# Mutating a helical minibinder against a rubrerythrin-domain protein

The target is a rubrerythrin diiron-binding domain-containing protein from Chloroflexota: MDWNTPKGILRHGMSIERDGYNFYKQAAERASGERGKAMFLDLANQEEEHLRLLMAEYRALDAGEGWLPYEQAMGSDFPINPADPDLPGEEPPDDMPVFSPDREISLESDIAALAFGMETEEISRELYVQGAEETDDPRAKEAYKFLIDQEEKHYQLLQNTHDYLTDNQTWWDSEEYPFFIG

The starting design is a 70-residue minibinder: MSEARRAFIEFLRKSLEKLERLERELERSLENARRNGGSRRAEEFIAFVIRFVRRRLRRLERILEEVLSS

The binder lays two helices across a hydrophobic patch formed by target F23, A112, F116, I123 and L127. Helix 1 follows the target helix from A112 to E134. Helix 2 runs past target F23 and W3, alongside an acidic, proline-rich target loop spanning E90 to S106. All structures and binding changes here are computed predictions, not observations.

Each mutant is made from the template, meaning the best design so far.

## A7G+R40Q+F48A

Binder F48, on helix 2, sits among target F23, Q26, M96 and F99, while binder A7 and R40 only graze the surface. With A7G+R40Q+F48A applied, predicted binding is reduced, and the starting design remains the template.

A48 reaches only target P97, and binder E44 loses target F99. Removing the ring is the likeliest cost, though a helical glycine may contribute.

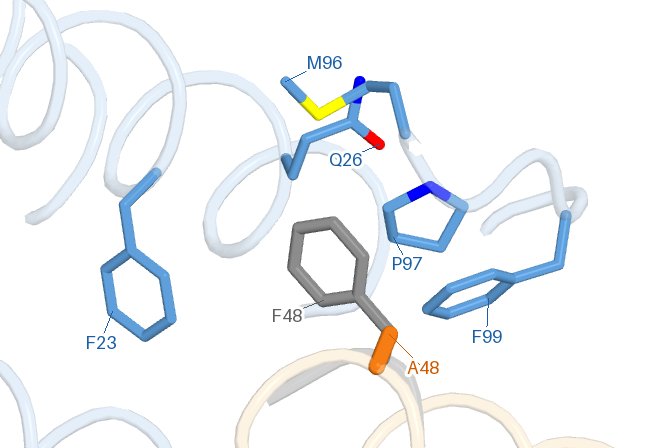
F48A beside target F23, Q26, M96 and F99, with the old side chain gray, the new one orange and target residues blue. Here and below, any dashes link polar atoms that lie close in one sampled model; some don't hold up in repeat predictions, and the text doesn't count them.

## L22Q+R51G+R55V

Binder L22, on helix 1, lies against target A115, F116 and E119. On helix 2, R51 brushes the target loop and R55 rests on its P93. Engineered into the template, L22Q+R51G+R55V loosens modelled binding.

V55 finds target D94 and M96, but Q22 gives up target A115, and helix 1 loses some contact with target A112 and I123. An amide probably suits this greasy surface poorly, although its effect is not isolated.

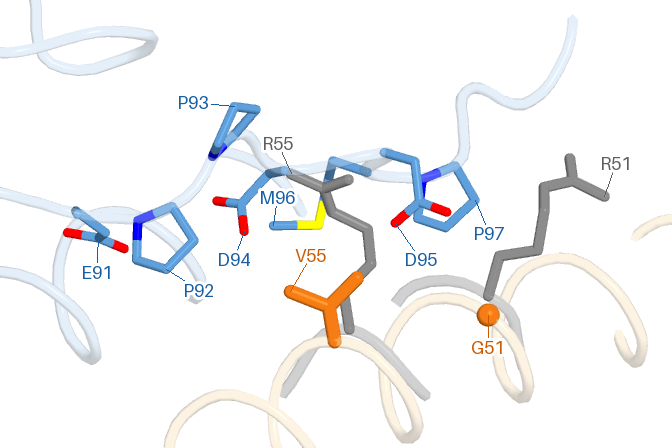
R55V and R51G along the target loop from E91 to P97.

## L26V+F45M+F52I

Binder L26 touches target A112. On helix 2, F45 nestles among target A27, R30, F99, S109 and A113, and F52 covers target D19, F23 and F116. For mutant L26V+F45M+F52I, predicted binding is greatly diminished.

All three replacements reach less: V26 has no stable partner, M45 loses target F99 and A113, and I52 loses target D19. Thinner packing plausibly explains the drop, but the blame cannot be divided.

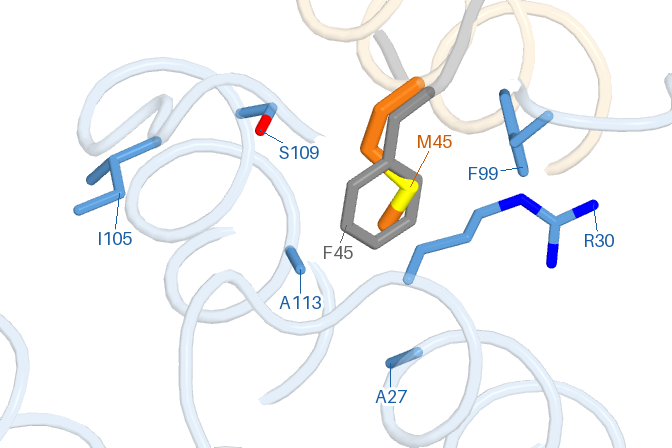
F45M with target A27, R30, F99, S109 and A113.

## L22F+R62K

Binder L22 contacts target A115, F116 and E119, whereas R62, late in helix 2, has no lasting partner. With L22F+R62K applied, binding is expected to weaken.

F22 keeps the same neighbours and K62 stays free, but binder L26 loses target A112, and binder R59 loses its salt bridge to target E90. The larger ring may prop the surfaces apart.

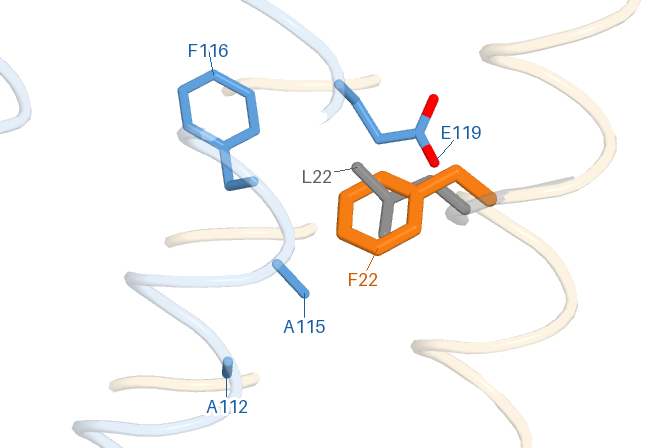
L22F against target A112, A115, F116 and E119.

## R51Y+R55N

Binder R51 skims target D95 and P97, and binder R55 leans on target P93. Built into the template, R51Y+R55N tightens predicted binding, and both mutations are carried forward.

Y51 lies along target D94 to P97 and hydrogen bonds to the D94 backbone, while N55 hardly meets the loop. Binder R41 and R58 gain salt bridges to target D102 and D94, respectively. The ring may give the loop a flat surface to settle on, though replacing R55 could also matter.

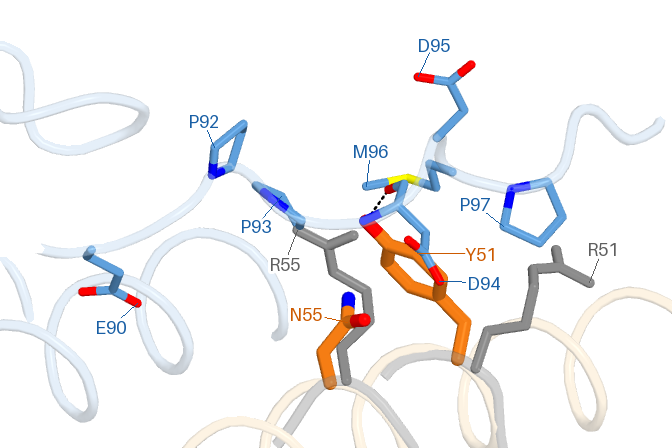
R51Y and R55N beside target P93, D94, D95, M96 and P97.

## F11Y+Y51A

Binder F11, on helix 1, sits among target H12, I123, E126 and L127, and binder Y51 supports the target loop. In mutant F11Y+Y51A, computed binding is roughly preserved, and the template stays.

A51 nearly lets go of the loop, while Y11 keeps its packing and adds hydrogen bonds to target H12 and the I123 backbone. Either a gain offsets a loss, or Y51 matters less than its contacts suggest.

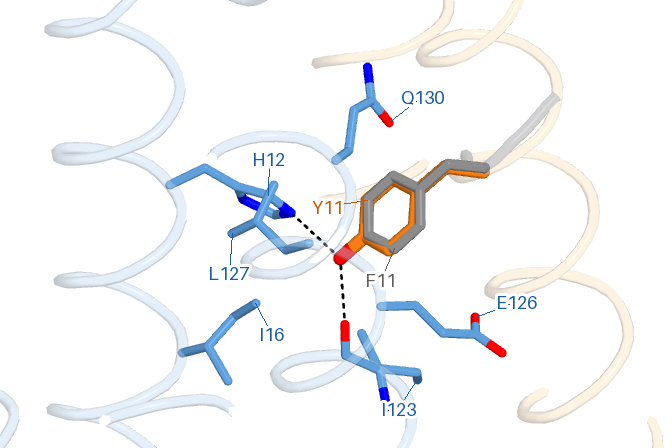
F11Y among target H12, I123, E126 and L127.

## A42T+F48M+F52Y

The backbone of binder A42 hydrogen bonds to target S109. Binder F48 and F52 share target F23 and M96, with F52 also reaching target N22 and F116. With A42T+F48M+F52Y applied, predicted binding is enhanced, and this becomes the template.

T42 hydrogen bonds to target S106, M48 retains target F23, Q26 and F99, and Y52 adds target Q26. Binder L19, I46 and V49 also gain packing. A flexible methionine beside a retained ring may let the helices seat more closely, but no single mutation can take the credit.

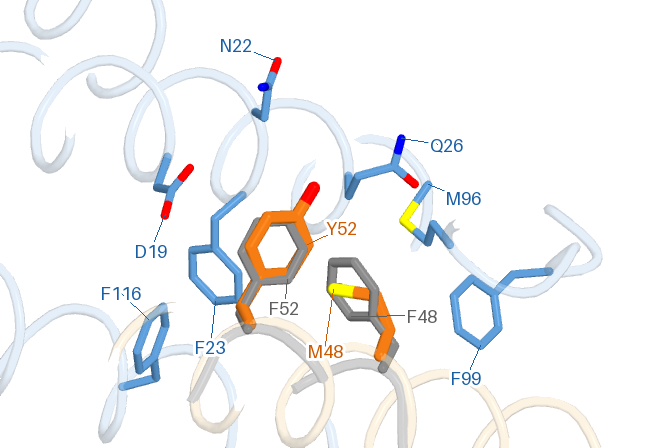
F52Y and F48M around target N22, F23, Q26, M96 and F116.

## S15Y+Y52L

Binder S15, on helix 1, touches target I123, and binder Y52 spans target N22, F23, Q26, M96 and F116. Introduced into the template, S15Y+Y52L sharply loosens modelled binding.

L52 loses target N22 and Q26, and Y15 finds no new partner for its bulk. As with F52I, a large loss accompanies an aliphatic residue at 52, suggesting that the ring matters, although Y15 may also crowd helix 1.

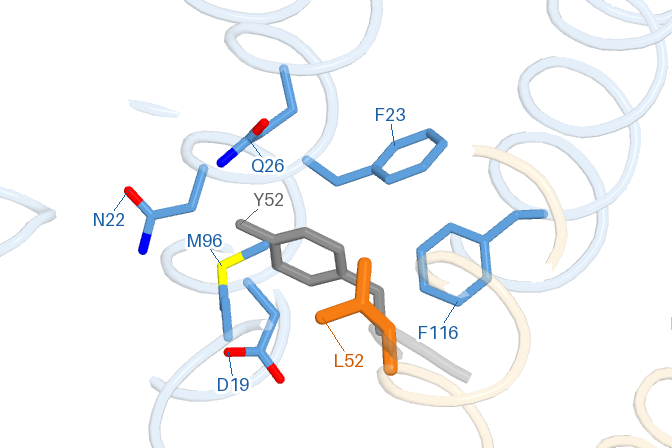
Y52L with target N22, F23, Q26, M96 and F116.

## A7Q+F8T+R41K

Early in helix 1, the A7 backbone hydrogen bonds to target Q130, and F8 rests on target W3 and N4. Binder R41 pairs with target D102. For mutant A7Q+F8T+R41K, predicted binding is about the same, so nothing is adopted.

Q7 makes only glancing contact, T8 trades target W3 for a hydrogen bond to Q130, and K41 moves to target R103. Neither the ring at 8 nor this salt bridge seems indispensable.

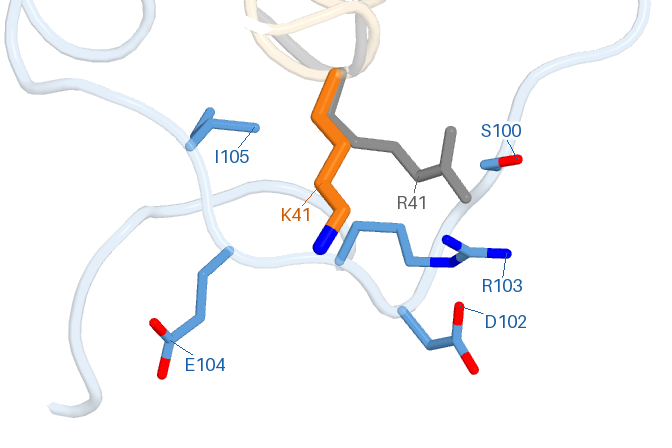
R41K near target D102, R103 and E104.

## R41G+E44D

At the start of helix 2, R41 forms its salt bridge with target D102, and E44 hydrogen bonds to the backbone of target S100. With R41G+E44D applied, computed binding is enhanced, and both mutations join the template.

G41 lies lightly against the target loop. D44 keeps the hydrogen bond and now also contacts target V98 and F99. Shortening both side chains plausibly lets the loop draw closer, outweighing the lost charge pair.

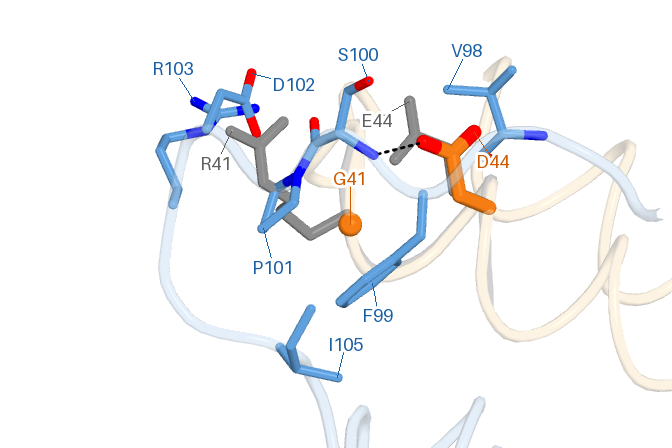
R41G and E44D beside target V98, F99, S100 and D102.

## S39T+E66F

S39, in the binder's connecting loop, touches target R103 and hydrogen bonds to the E104 backbone. E66, near the end of helix 2, hydrogen bonds to target W3. Engineered into the template, S39T+E66F loosens predicted binding.

T39 keeps its backbone bond. F66 swaps its hydrogen bond for packing against target W3 and H12, while binder A4, F8 and F11 lose target E134, N4 and H12, respectively. The new ring may be displacing helix 1.

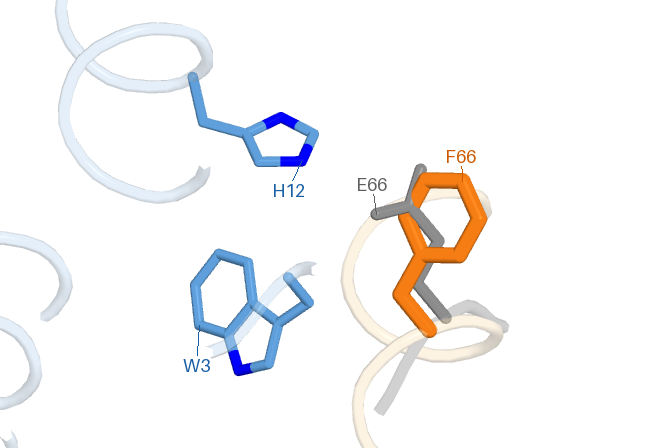
E66F with target W3 and H12, the old binder overlaid on the new pose.

## L26F+A47V+M48T

Binder L26 meets target A112, binder A47 grazes target P97, and binder M48 lies across target F23, Q26 and R30. In mutant L26F+A47V+M48T, modelled binding is diminished.

F26 adds target F116 and V47 engages target P97 and F99, but T48 loses target F23 and only skims its other neighbours. Taken with F48A, this suggests that position 48 needs a long side chain.

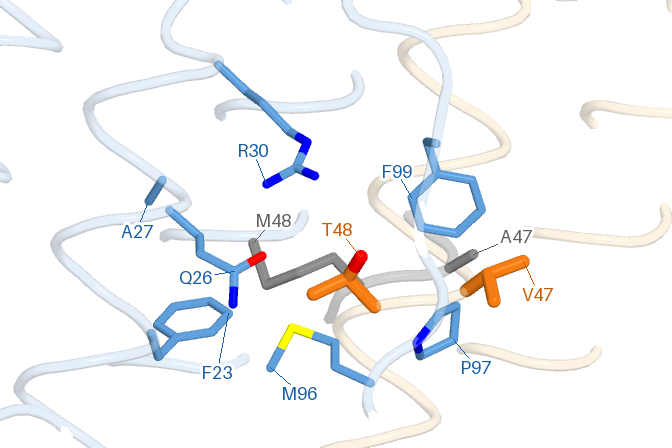
M48T and A47V among target F23, Q26, R30, P97 and F99.

## G41S+F45W+I63M

Binder G41 brushes the target loop, and binder F45 fits among target A27, R30, S109, D110 and A113. Further along helix 2, I63 touches target W3 and H12. With G41S+F45W+I63M applied, predicted binding is greatly reduced.

S41 hydrogen bonds to target D102, W45 exchanges target D110 for I105, and M63 adds target L127, while helix 1 contacts rearrange. These changes do not explain so large a loss, though crowding by three bigger residues is possible.

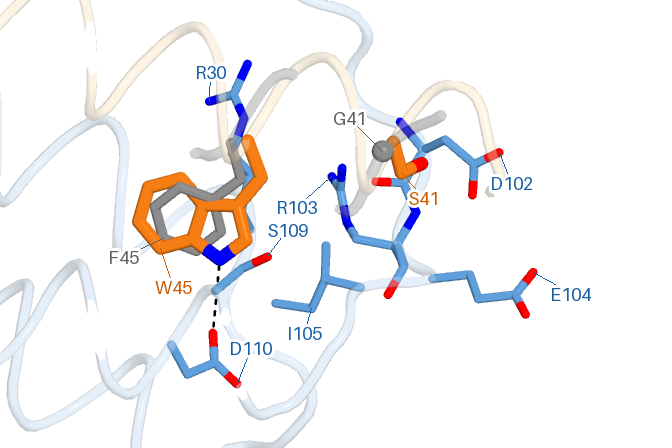
F45W and G41S near target R30, D102, I105, S109 and D110.

## F8W+L22I

Binder F8 contacts target W3 and N4, and binder L22 contacts target A115, F116 and E119. Placed in the template, F8W+L22I loosens computed binding.

W8 extends to target E126, L127 and Q130, apparently at the expense of binder F11, which loses target H12 and L127. I22 keeps only target E119, perhaps because its branch sits too near the backbone. Either change could account for the result.

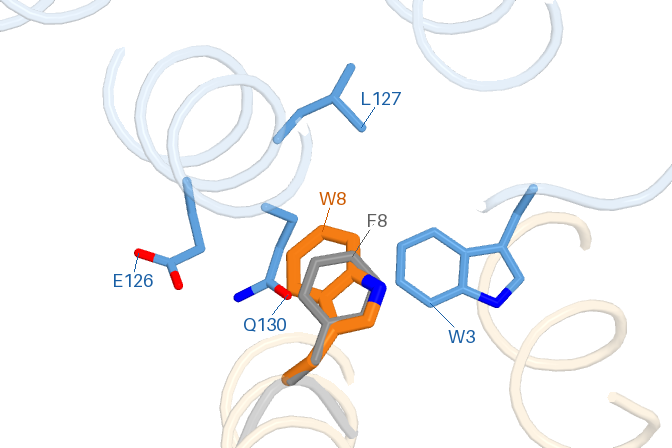
F8W with target W3, E126, L127 and Q130, the old binder overlaid on the new pose.

## A7I+F8G

Binder A7 bonds through its backbone to target Q130, and binder F8 covers target W3 and N4. For mutant A7I+F8G, predicted binding falls steeply.

I7 has no stable contact and G8 scarcely reaches target E126, while binder A4 and F11 also lose partners. Since threonine at 8 is tolerated in an earlier mutant, the missing ring is probably not the whole story. Glycine beside a beta-branched residue may unsettle the start of helix 1.

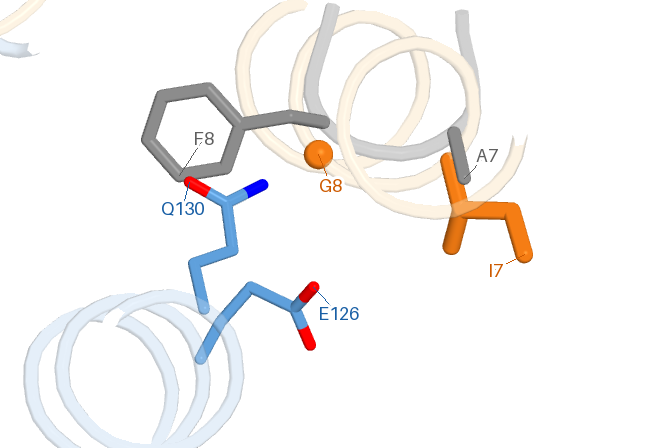
F8G and A7I near target E126 and Q130, the old binder overlaid on the new pose.

## F11W+F45S+Y51Q

Binder F11 sits by target H12, I123, E126 and L127, binder F45 lies between target A27 and A113, and binder Y51 lines the target loop. With F11W+F45S+Y51Q applied, binding is predicted to be roughly maintained, and the template is unchanged.

W11 trades target H12 for I16 and hydrogen bonds to the I123 backbone. S45 keeps target R30 and hydrogen bonds to target S109, while Q51 retains only target M96. The new bonds may compensate for lost packing, and neither ring, at 45 or 51, appears strictly required.

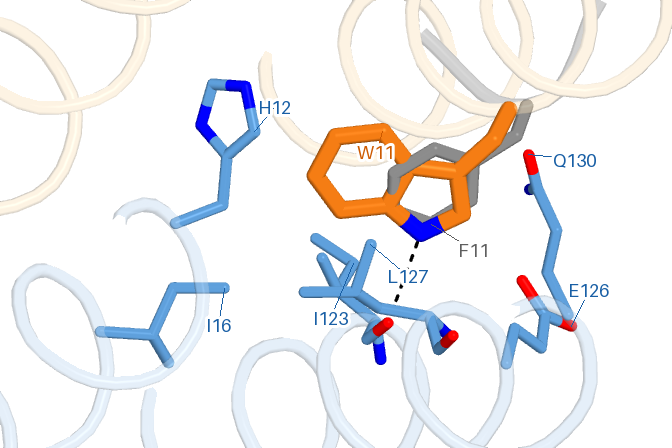
F11W among target H12, I16, I123, E126 and L127.

## A47G+N55K+L60R

On helix 2, A47, N55 and L60 make only light contact with target P97, P93 and H12, respectively. Engineered into the template, A47G+N55K+L60R greatly loosens modelled binding.

G47 loses contact, K55 brushes target D19 and E91, and R60 lies against target H12 and I16, hydrogen bonding to the histidine. Binder F11 loses target H12, and binder Y51 loses its bond to target D94. Putting a charge where leucine probably supports the binder's core may be costly, as may a mid-helix glycine.

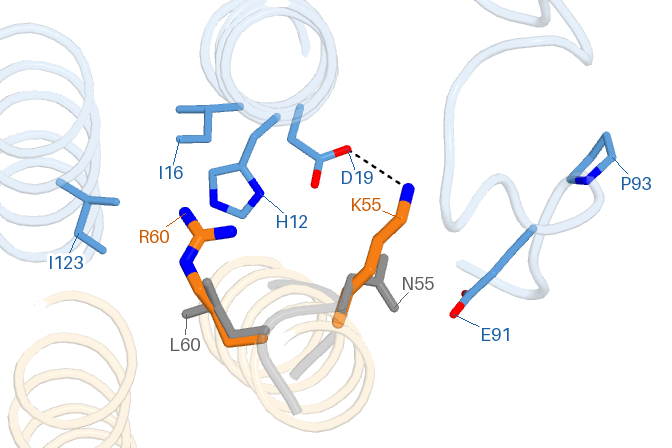
N55K and L60R with target H12, I16, D19, E91 and P93.

## The final design

The best design is the template reached with R41G+E44D. It carries R41G+A42T+E44D+F48M+R51Y+F52Y+R55N, all on helix 2, and is predicted to bind far better than the start, with a confidently modelled interface.

Its sequence is: MSEARRAFIEFLRKSLEKLERLERELERSLENARRNGGSRGTEDFIAMVIYYVRNRLRRLERILEEVLSS

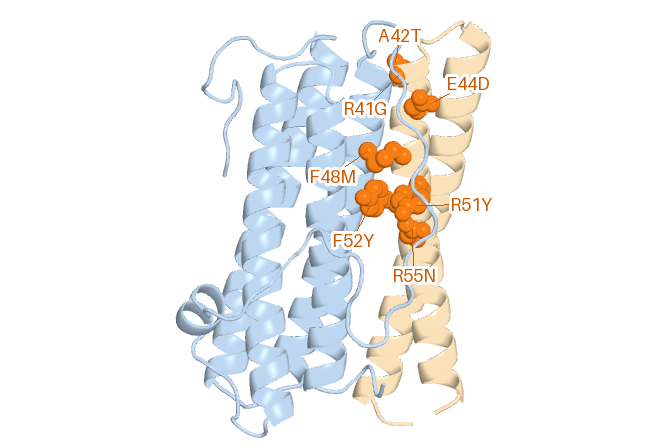
The final complex, with the target pale blue, the binder pale orange and side chains that differ from the start as orange spheres.

## What this target wants

The predictions favor a closely fitted hydrophobic centre over target F23 and F116: an aromatic ring at binder 52, a long nonpolar residue such as methionine at 48, and leucine at 22, supported by binder L19, V49 and V53. Binder 11 accommodates phenylalanine, tyrosine or tryptophan against target I123 and L127. Because the mutations come in groups, these preferences are inferences.

Along the target loop, they favor glycine at binder 41 with aspartate at 44, threonine at 42, and tyrosine at 51 with asparagine at 55, several of which hydrogen bond to the target backbone. Binder F45 and Y51 pack broadly but can be replaced alongside changes at 11. Binder R56, R58, R59 and R62 pair with target D19, D94, E90 and E91, respectively, though their individual worth is untested.

The predictions argue against aliphatic residues at binder 52, short ones at 48, and glutamine, phenylalanine or isoleucine at 22. They also counsel caution with glycine within the helices at 7, 8, 47 or 51, arginine at 60, and extra bulk at 8, 15, 45 or 66, even where it makes new contacts.